# Reading an antibody interface with a winged helix-turn-helix protein

The starting design is an antibody Fv set against a winged helix-turn-helix domain-containing protein from Anaerolineae. Every structure and binding outcome here is a computational prediction, and none has been measured.

Target sequence: MNNEQSHSATPLRLIDRDLYLNGSEQPIRLRPLETRLLTTLLRYSNQTVSRATLMREVWQTDFLDDTRTLDVHIHWLRQKIEEDPNRPRRLVTIKGVGYCLVLDGQRRKGNR

Starting design: VH: EVQLVESGGGLVQPGGSLRLSCAASEFISSNDFMSWVRQAPGKGLEWVSVIYNGIIEAYADSVKGRFTISRDSSKNTLYLQMNSLRAEDTAVYYCARGVNNFSFAYWGQGTLVTVSS VL: DIQMTQPPSPLFASVGDRVTITCRASQSIGSFLAWYQQKPGKAPKLLIYKASTLQSGVPSRFSGSGSETEFTLTISSLQPDDFATYYCQQALDLPLTFGQGTKVEIK

In silico complex, binder last:
């Protein structure tokens, strides 16, 4: 029975606050704001999302004087979803703009 | 105009199972939030479950472990598999669609599920 | 989870009245609030999303206001078609939650 056809399987699956990576049966429990951040990034998957948009949609604020909480949560999310958080391939920084969640690996292969 | 049509409701005994279907008249994007919302007789609306992009699923605490939401994009159909049904699951079940958000602009007319001995 | 509270039902009103329905969230939801109208035997109908944005096809006598934790749906001049039950729903976090509804009945 070929229930695991590669084109229908996703390497990342979020059920409530439980994140499943690469078909793993052991979920990673996300904090509430990490879940909201990941859900927002998934809605824009493969697209660059500006820092302003992320602050507005995840933290409900238009004040962009200090966006360090975004960077901290991106850091925490990378620890959970990246093979190497120092060389992110899924959740990439778009310098001067924001972040992009890449689902199919098209954007980056370890570039700095 | 997008139309959503639920089916699969009926009378079932406690502990039984049903599968609800929701057929859409037009293509439903993977970027749409597809949801089940229920309403017990004489009661308010209760969110049950949502699916997005084949990647996100979420469930109300009252149904976790018993209900499973799924989507067949080839048939433009949303499903709710309901197992271990209880009397408190008796409700009209609505299929609802949110266009890239959790505000549901499109609703079906509902299908009645009755769980009774 | 975010709980949504609406005042006790029913709310009695006459045609022509200005009707105000309130909704309170247990924690801040920004502007991520929707309002629905439901008539007996019918599915809910979206009226307002993002707290104040009128859904296409909805009469302009309906308006929404508020942010954070307190929200208001206003019907500027109640029409016979407006006797119905109104629900608020937070659209920010999973699990999604609705208020218990406010029924507008003829006085």
């Amino acid at each position: 029975m070929n229930n695991e056809q590669s084109h229908s399987a996703t390497p990342l699956r979020l059920i409530d606050r439980d994140l499943y990576l690469n078909g793993s049966e052991q979920p990673i429990r996300l904090r509430p704001l990490e879940t909201r951040l990941l859900t927002t990034l998934l809605r824009y998957s493969n697209q660059t999302v500006s820092r302003a948009t992320l602050m507005r949609e995840v933290w409900q604020t238009d004040f962009l004087d200090d966006t360090r909480t975004l960077d901290v949560h991106i850091h925490w999310l990378r620890q959970k979803i990246e093979e190497d958080p120092n060389r992110p391939r899924r959740l990439v920084t778009i310098k001067g703009v924001g972040y992009c969640l890449v689902l199919d690996g098209q954007r980056r292969k370890g570039n700095r | 105009e997008v139309q959503l049509v639920e089916s699969g409701g009926g009378l079932v005994q406690p502990g039984g199972s049903l599968r609800l279907s929701c057929a859409a008249s037009e293509f439903i994007s993977s970027n749409d939030f597809m949801s089940w919302v229920r309403q017990a007789p004489g009661k308010g609306l209760e969110w049950v479950s949502v699916i997005y992009n084949g990647i996100i699923e979420a469930y109300a605490d009252s149904v976790k472990g018993r209900f499973t939401i799924s989507r067949d994009s080839s048939k433009n159909t949303l499903y709710l598999q309901m197992n271990s049904l209880r009397a408190e699951d008796t409700a009209v079940y609505y299929c609802a669609r949110g266009v890239n958000n959790f505000s549901f602009a499109y609703w079906g007319q509902g299908t009645l599920v009755t769980v009774s001995s | 989870d975010i709980q949504m509270t609406q005042p006790p039902s029913p709310l009695f009103a006459s045609v022509g009245d200005r009707v105000t329905i309130t909704c309170r969230a247990s924690q801040s939801i920004g502007s991520f609030l929707a309002w629905y109208q439901q008539k007996p035997g019918k599915a809910p109908k979206l009226l307002i999303y993002k707290a104040s944005t009128l859904q296409s096809g909805v009469p302009s006598r309906f308006s929404g206001s508020g942010s954070e934790t307190e929200f208001t749906l206003t019907i500027s001049s109640l029409q016979p078609d407006d006797f119905a039950t109104y629900y608020c729903q937070q659209a920010l976090d999973l699990p999604l939650t609705f208020g218990q509804g406010t029924k507008v009945e003829i006085k």

Residues are numbered sequentially along each chain, without an antibody numbering scheme.

The heavy-chain CDR-H2 loop runs alongside a target strand. Heavy-chain I55, E57 and Y59 hydrogen-bond through their backbones to target L14 and D16, and heavy-chain E57 forms a salt bridge with target R13. On a neighbouring target helix, T39 and L42 meet heavy-chain I56, while R43 meets heavy-chain F33 and Y52. Light-chain L92 lies against target R36 and Q60, and light-chain D93 pairs with the charge of that arginine.

## 1. Heavy-chain G98→E + light-chain L94→F

In terms of predicted binding, this pair is an improvement over the starting design. Neither old residue holds a lasting contact with the target. The new CDR-H3 glutamate forms a salt bridge with target R43, while the CDR-L3 phenylalanine only grazes target T39. The pose shifts, and heavy-chain A58 leaves target D16.

Giving the arginine an acidic partner is the more obvious explanation, but the edits arrive together and share the credit. Both are carried forward in the current lead.

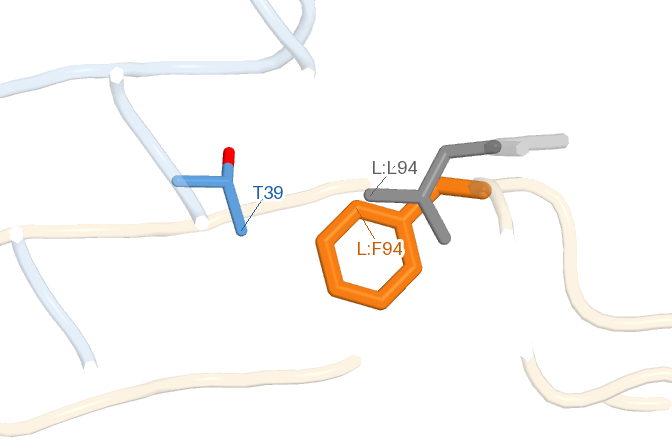
Light-chain L94→F near target T39, with the old side chain in gray, the new one in orange and the target in blue. Each close-up shows one of several predicted models, with close polar atoms joined by dashes; the text counts only contacts that most of the models share.

## 2. Heavy-chain F102→R + light-chain G30→D

With these edits in place, predicted binding falls. Heavy-chain F102, in CDR-H3, rests against target R43, so its replacement sets one positive charge beside another. In CDR-L1, the aspartate brushes target R56 as well as the Q60 that glycine skims. Repulsion between the arginines is a plausible cause, though the aspartate may contribute. The current lead stays.

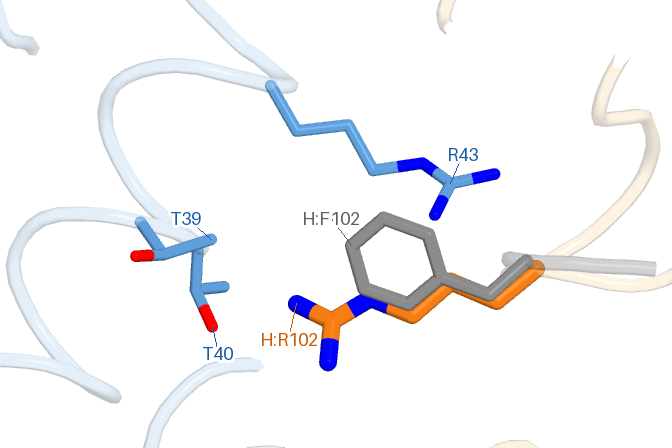
Heavy-chain F102→R with target T39, T40 and R43.

## 3. Heavy-chain G54→R + heavy-chain N101→A

This candidate is predicted to be binding-neutral. Position 54 in CDR-H2 only skims target R13, whether it holds glycine or arginine. Alanine in CDR-H3 gives up the asparagine's faint contact with target R43 and Y44. Both positions appear peripheral, and neither edit is kept.

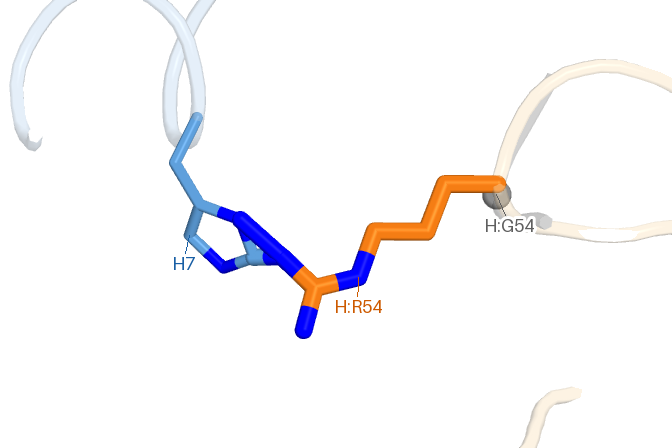
Heavy-chain G54→R with target H7.

## 4. Light-chain S28→Y

For predicted binding, S28→Y is a step backward from the current lead. The CDR-L1 serine lightly touches target Q60, whereas the tyrosine finds no stable partner. The backbone of light-chain I29 gains a hydrogen bond to target Q60, so the contacts do not readily explain the loss. The edit is dropped.

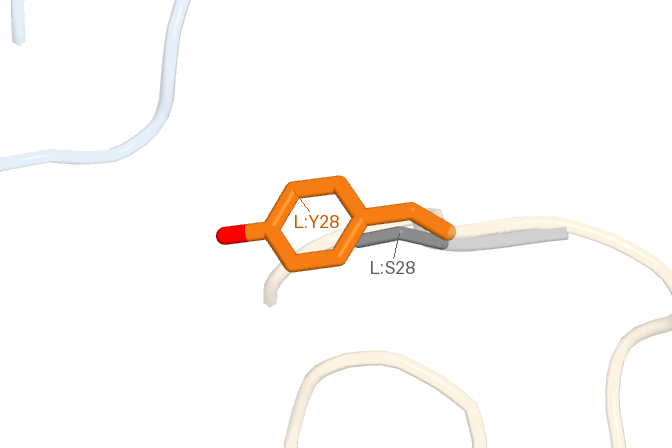
Light-chain S28→Y, with the old binder laid onto the new pose and no target residue near enough to draw.

## 5. Heavy-chain I55→D + light-chain I29→Y

With this pair in place, predicted binding stays level. Aspartate in CDR-H2 loses the isoleucine's hydrophobic contact with target L42 but retains the backbone hydrogen bond to target L14. In CDR-L1, tyrosine loses a marginal contact with target Q60, which now bonds to the backbone of light-chain S31.

The backbone at heavy-chain 55 may matter more than its side chain, although the two edits could offset each other. The current lead is unchanged.

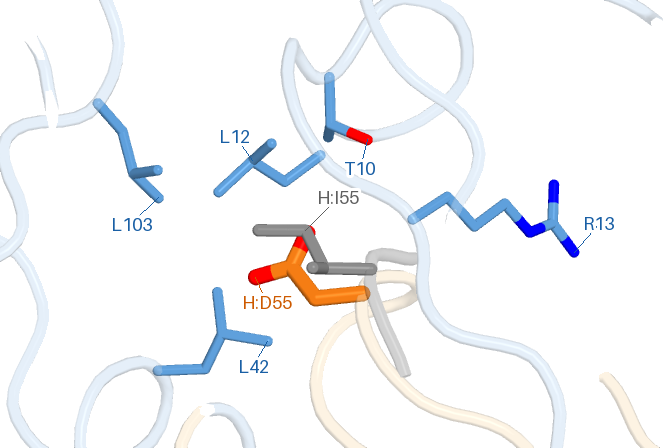
Heavy-chain I55→D with target T10, L12, R13, L42 and L103.

## 6. Heavy-chain E57→V + light-chain Q27→D

This candidate is a large loss for predicted binding. The complex has no reliable placement, so there are no new contacts to read. In the current lead, heavy-chain E57 bridges to target R13, lies against target I15 and bonds backbone to backbone with target L14 and D16. Light-chain Q27, in CDR-L1, merely grazes target R36.

Valine cannot supply the salt bridge, which makes it the likelier cause, though it is not tested alone. Both edits are discarded.

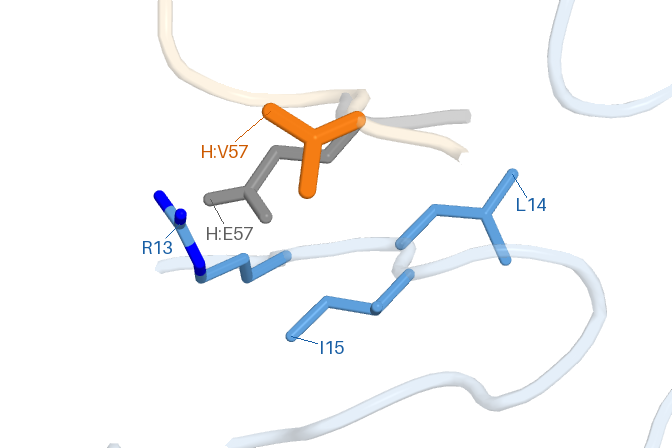
Heavy-chain E57→V with target R13, L14 and I15.

## 7. Heavy-chain F102→E + light-chain F32→Y

In terms of predicted binding, these edits are a step backward. Glutamate might seem a natural partner for target R43, but it makes no lasting contact, and the phenylalanine's packing is gone. The CDR-L1 tyrosine sits against target E57 just as its predecessor does.

Both charged replacements at heavy-chain 102 appear in losing pairs, suggesting that the ring is useful there. The current lead stands.

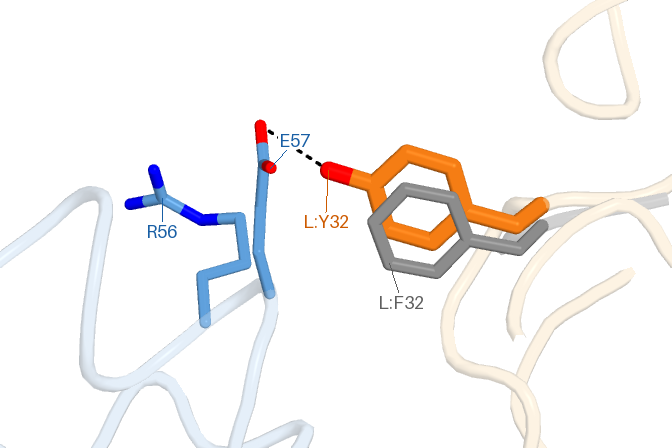
Light-chain F32→Y with target R56 and E57.

## 8. Heavy-chain Y52→P

With Y52→P in place, predicted binding falls sharply. In the current lead, this CDR-H2 tyrosine leans on target L42 and hydrogen-bonds to its backbone. With proline, the docking becomes too uncertain to interpret. Proline removes the aromatic surface and constrains the backbone, which may distort the loop that follows the target strand. It is not kept.

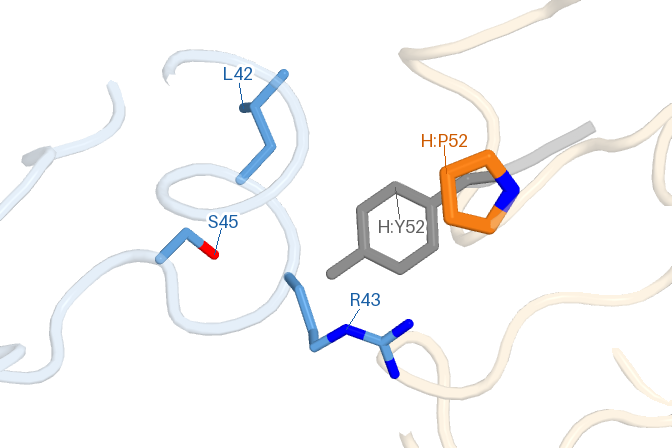
Heavy-chain Y52→P with target L42, R43 and S45.

## 9. Heavy-chain Y59→Q + light-chain G30→I

This pair is a large loss for predicted binding, and again no trustworthy pose emerges. Heavy-chain Y59 bonds through its backbone to target D16, while light-chain G30 only brushes target Q60.

Glutamine could make the same backbone bond, so the tyrosine ring may help hold CDR-H2 in position. Alternatively, branched isoleucine may fit poorly where CDR-L1 has a flexible glycine. The candidate cannot separate these possibilities and is set aside.

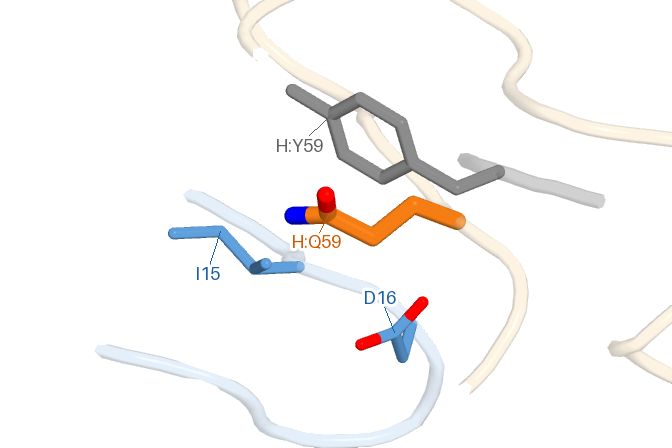
Heavy-chain Y59→Q with target I15 and D16.

## 10. Light-chain Q27→Y

For predicted binding, Q27→Y is neither a gain nor a loss. The glutamine's slight contact with target R36 disappears, and the tyrosine adds none. This tolerance fits the suspicion that the heavy-chain edit drives the loss in candidate 6. The current lead keeps its glutamine.

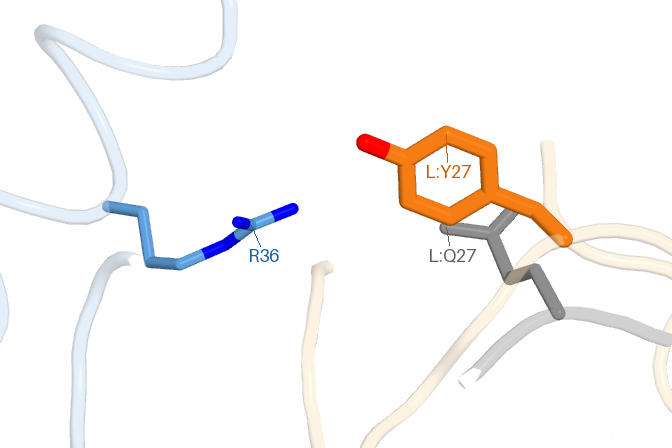
Light-chain Q27→Y with target R36.

## 11. Light-chain F32→Q

With F32→Q in place, predicted binding rises. The CDR-L1 phenylalanine lies against target E57, while the glutamine instead makes light contact with target Q60. A flexible amide may suit this polar patch better than a ring, although so faint a contact explains little by itself. The edit joins the current lead.

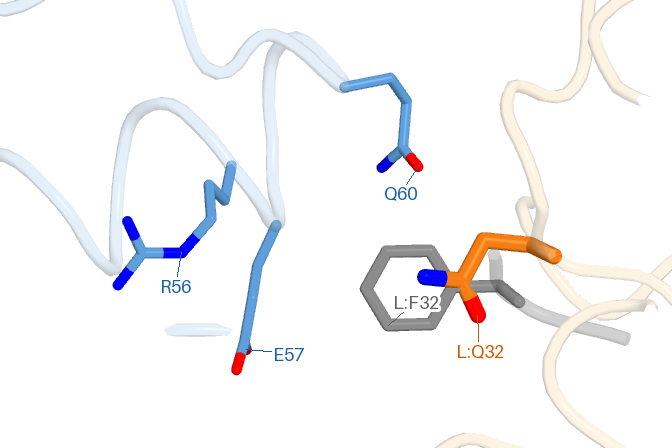
Light-chain F32→Q with target R56, E57 and Q60.

## 12. Heavy-chain S30→R + heavy-chain F102→Y

This candidate is predicted to be binding-neutral. Position 30 in CDR-H1 stays clear of the target with either side chain. Heavy-chain F102 now only skims target T39 and R43, and tyrosine does the same. Elsewhere, heavy-chain framework residue K64 gains a salt bridge with target D16, without an overall benefit.

The result is consistent with position 102 accepting either aromatic ring. Neither edit is carried forward.

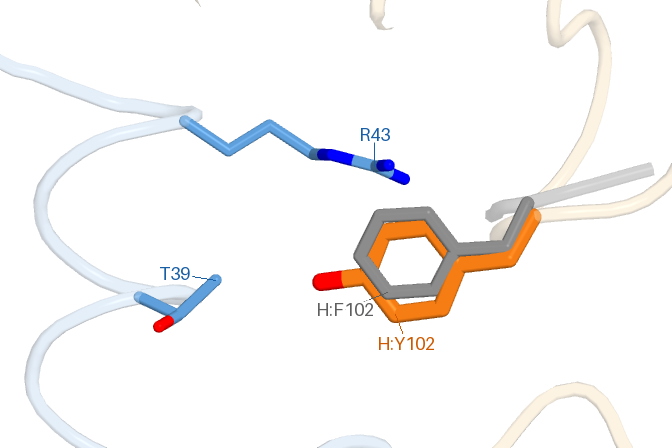
Heavy-chain F102→Y with target T39 and R43.

## 13. Heavy-chain Y52→F

In terms of predicted binding, Y52→F is an improvement over the current lead. Removing the hydroxyl costs the hydrogen bond to the backbone of target L42, but the ring now nestles against both target L42 and R43.

Read alongside the proline result, this suggests that the ring is what counts. A partly buried hydroxyl must give up water, and its hydrogen bond may not repay that cost. The phenylalanine becomes part of the current lead.

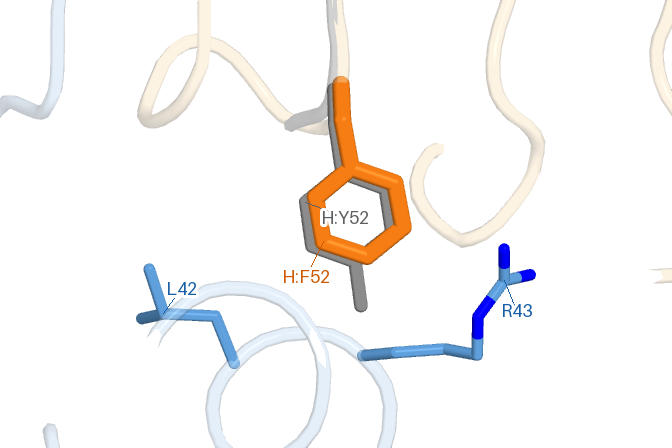
Heavy-chain Y52→F with target L42 and R43.

## 14. Light-chain L92→E

With L92→E in place, predicted binding falls steeply. The CDR-L3 leucine fits against target R36 and Q60. Glutamate stays against the arginine, adds a salt bridge and a backbone hydrogen bond to it, and also hydrogen-bonds to target Q60. Heavy-chain I56 and F102 gain packing with target L14 and T39, respectively.

However, light-chain D93 loses its own salt bridge to target R36. The adjacent acids may compete, and burying a charge in place of leucine may be costly. A richer set of contacts need not mean a better design, and the edit is dropped.

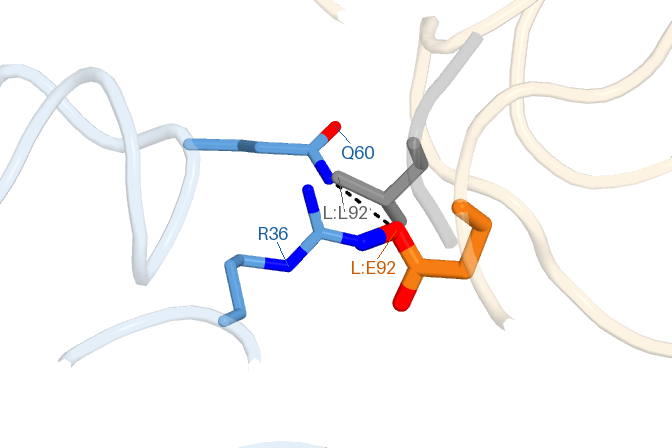
Light-chain L92→E with target R36 and Q60.

## 15. Light-chain L92→W + light-chain D93→V

This pair is a large loss for predicted binding. Tryptophan spreads across target R36, V58 and Q60 and bonds to the arginine through its backbone. Heavy-chain I56 again reaches target L14. Valine, though, makes no lasting contact, so the aspartate's salt bridge is gone.

As in candidate 14, both the leucine and its neighbour's salt bridge are missing, and either could matter. The current lead retains both.

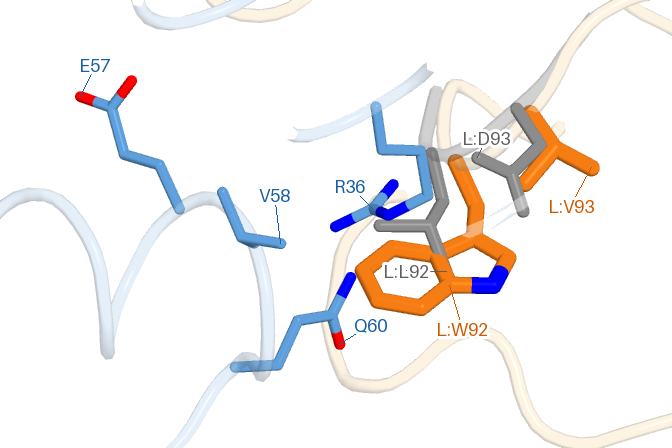
Light-chain L92→W + D93→V with target R36, E57, V58 and Q60.

## 16. Light-chain S31→F

For predicted binding, S31→F is neither a gain nor a loss. Serine and phenylalanine both just graze target Q60, so extra bulk at this edge of CDR-L1 seems to find nothing to fill. The serine stays.

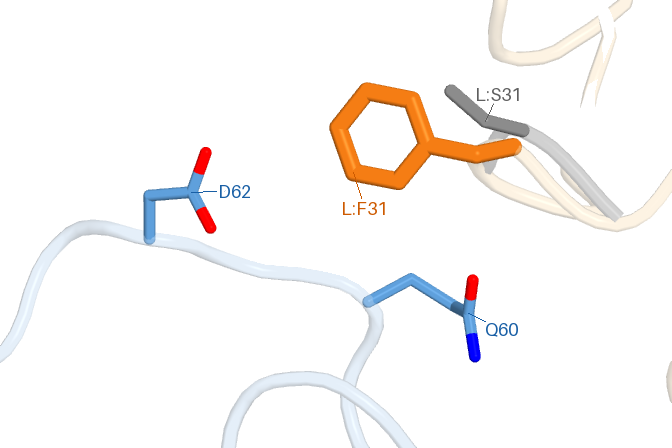
Light-chain S31→F with target Q60 and D62.

## 17. Light-chain D93→W

With D93→W in place, predicted binding falls. The aspartate's salt bridge to target R36 gives way to a broad contact with target T35, R36 and T39, and heavy-chain I56 gains contact with target L14. The added surface apparently cannot replace the charge pair.

This loss is smaller than those of candidates 14 and 15, suggesting that light-chain L92 matters in its own right. The edit is not kept.

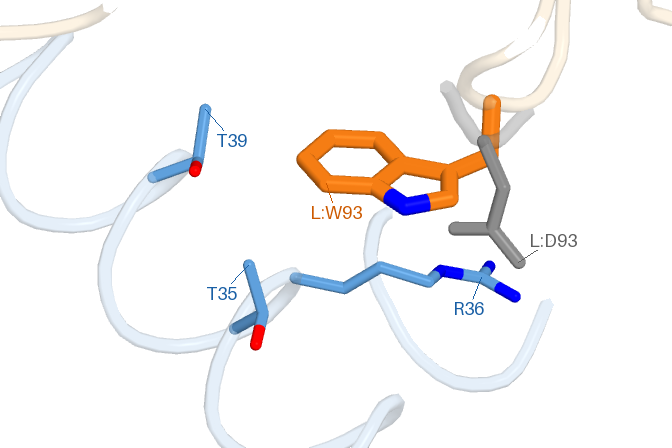
Light-chain D93→W with target T35, R36 and T39.

## The final design and what the target favors

The best design is candidate 13, carrying heavy-chain Y52→F + G98→E and light-chain F32→Q + L94→F. It is predicted to bind far better than the start, and its interface is modelled with confidence. In this final model, light-chain Q32 hydrogen-bonds to target Q60, and heavy-chain K64 forms a salt bridge with target D16.

Final design: VH: EVQLVESGGGLVQPGGSLRLSCAASEFISSNDFMSWVRQAPGKGLEWVSVIFNGIIEAYADSVKGRFTISRDSSKNTLYLQMNSLRAEDTAVYYCAREVNNFSFAYWGQGTLVTVSS VL: DIQMTQPPSPLFASVGDRVTITCRASQSIGSQLAWYQQKPGKAPKLLIYKASTLQSGVPSRFSGSGSETEFTLTISSLQPDDFATYYCQQALDFPLTFGQGTKVEIK

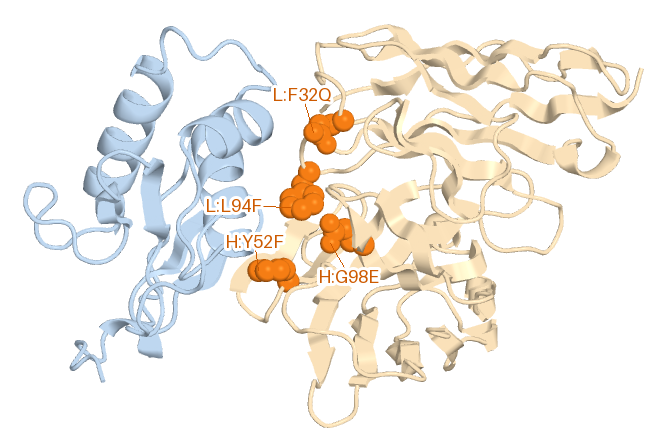
The whole final complex, with the target in pale blue, the binder in pale orange and the side chains that differ from the start as orange spheres.

The predictions favor acidic partners for the target's arginines: heavy-chain E57 for R13, heavy-chain E98 for R43 and light-chain D93 for R36. The evidence is most direct for D93, since the other two change only in pairs. They also favor keeping the CDR-H2 backbone against target L14 and D16, with heavy-chain Y59 preserved.

Around target T39, L42 and R43, the favored surface is largely nonpolar, with phenylalanine at heavy-chain 52, the untested heavy-chain F33 and I56 alongside, and probably a ring at heavy-chain 102. Near target Q60, the predictions prefer leucine at light-chain 92 and glutamine at light-chain 32.

They argue against proline at heavy-chain 52, a charge at heavy-chain 102, a second acid at light-chain 92, and trading the salt bridge to target R36 for bulk. Large aromatic residues at light-chain 27, 28 and 31 bring no predicted benefit.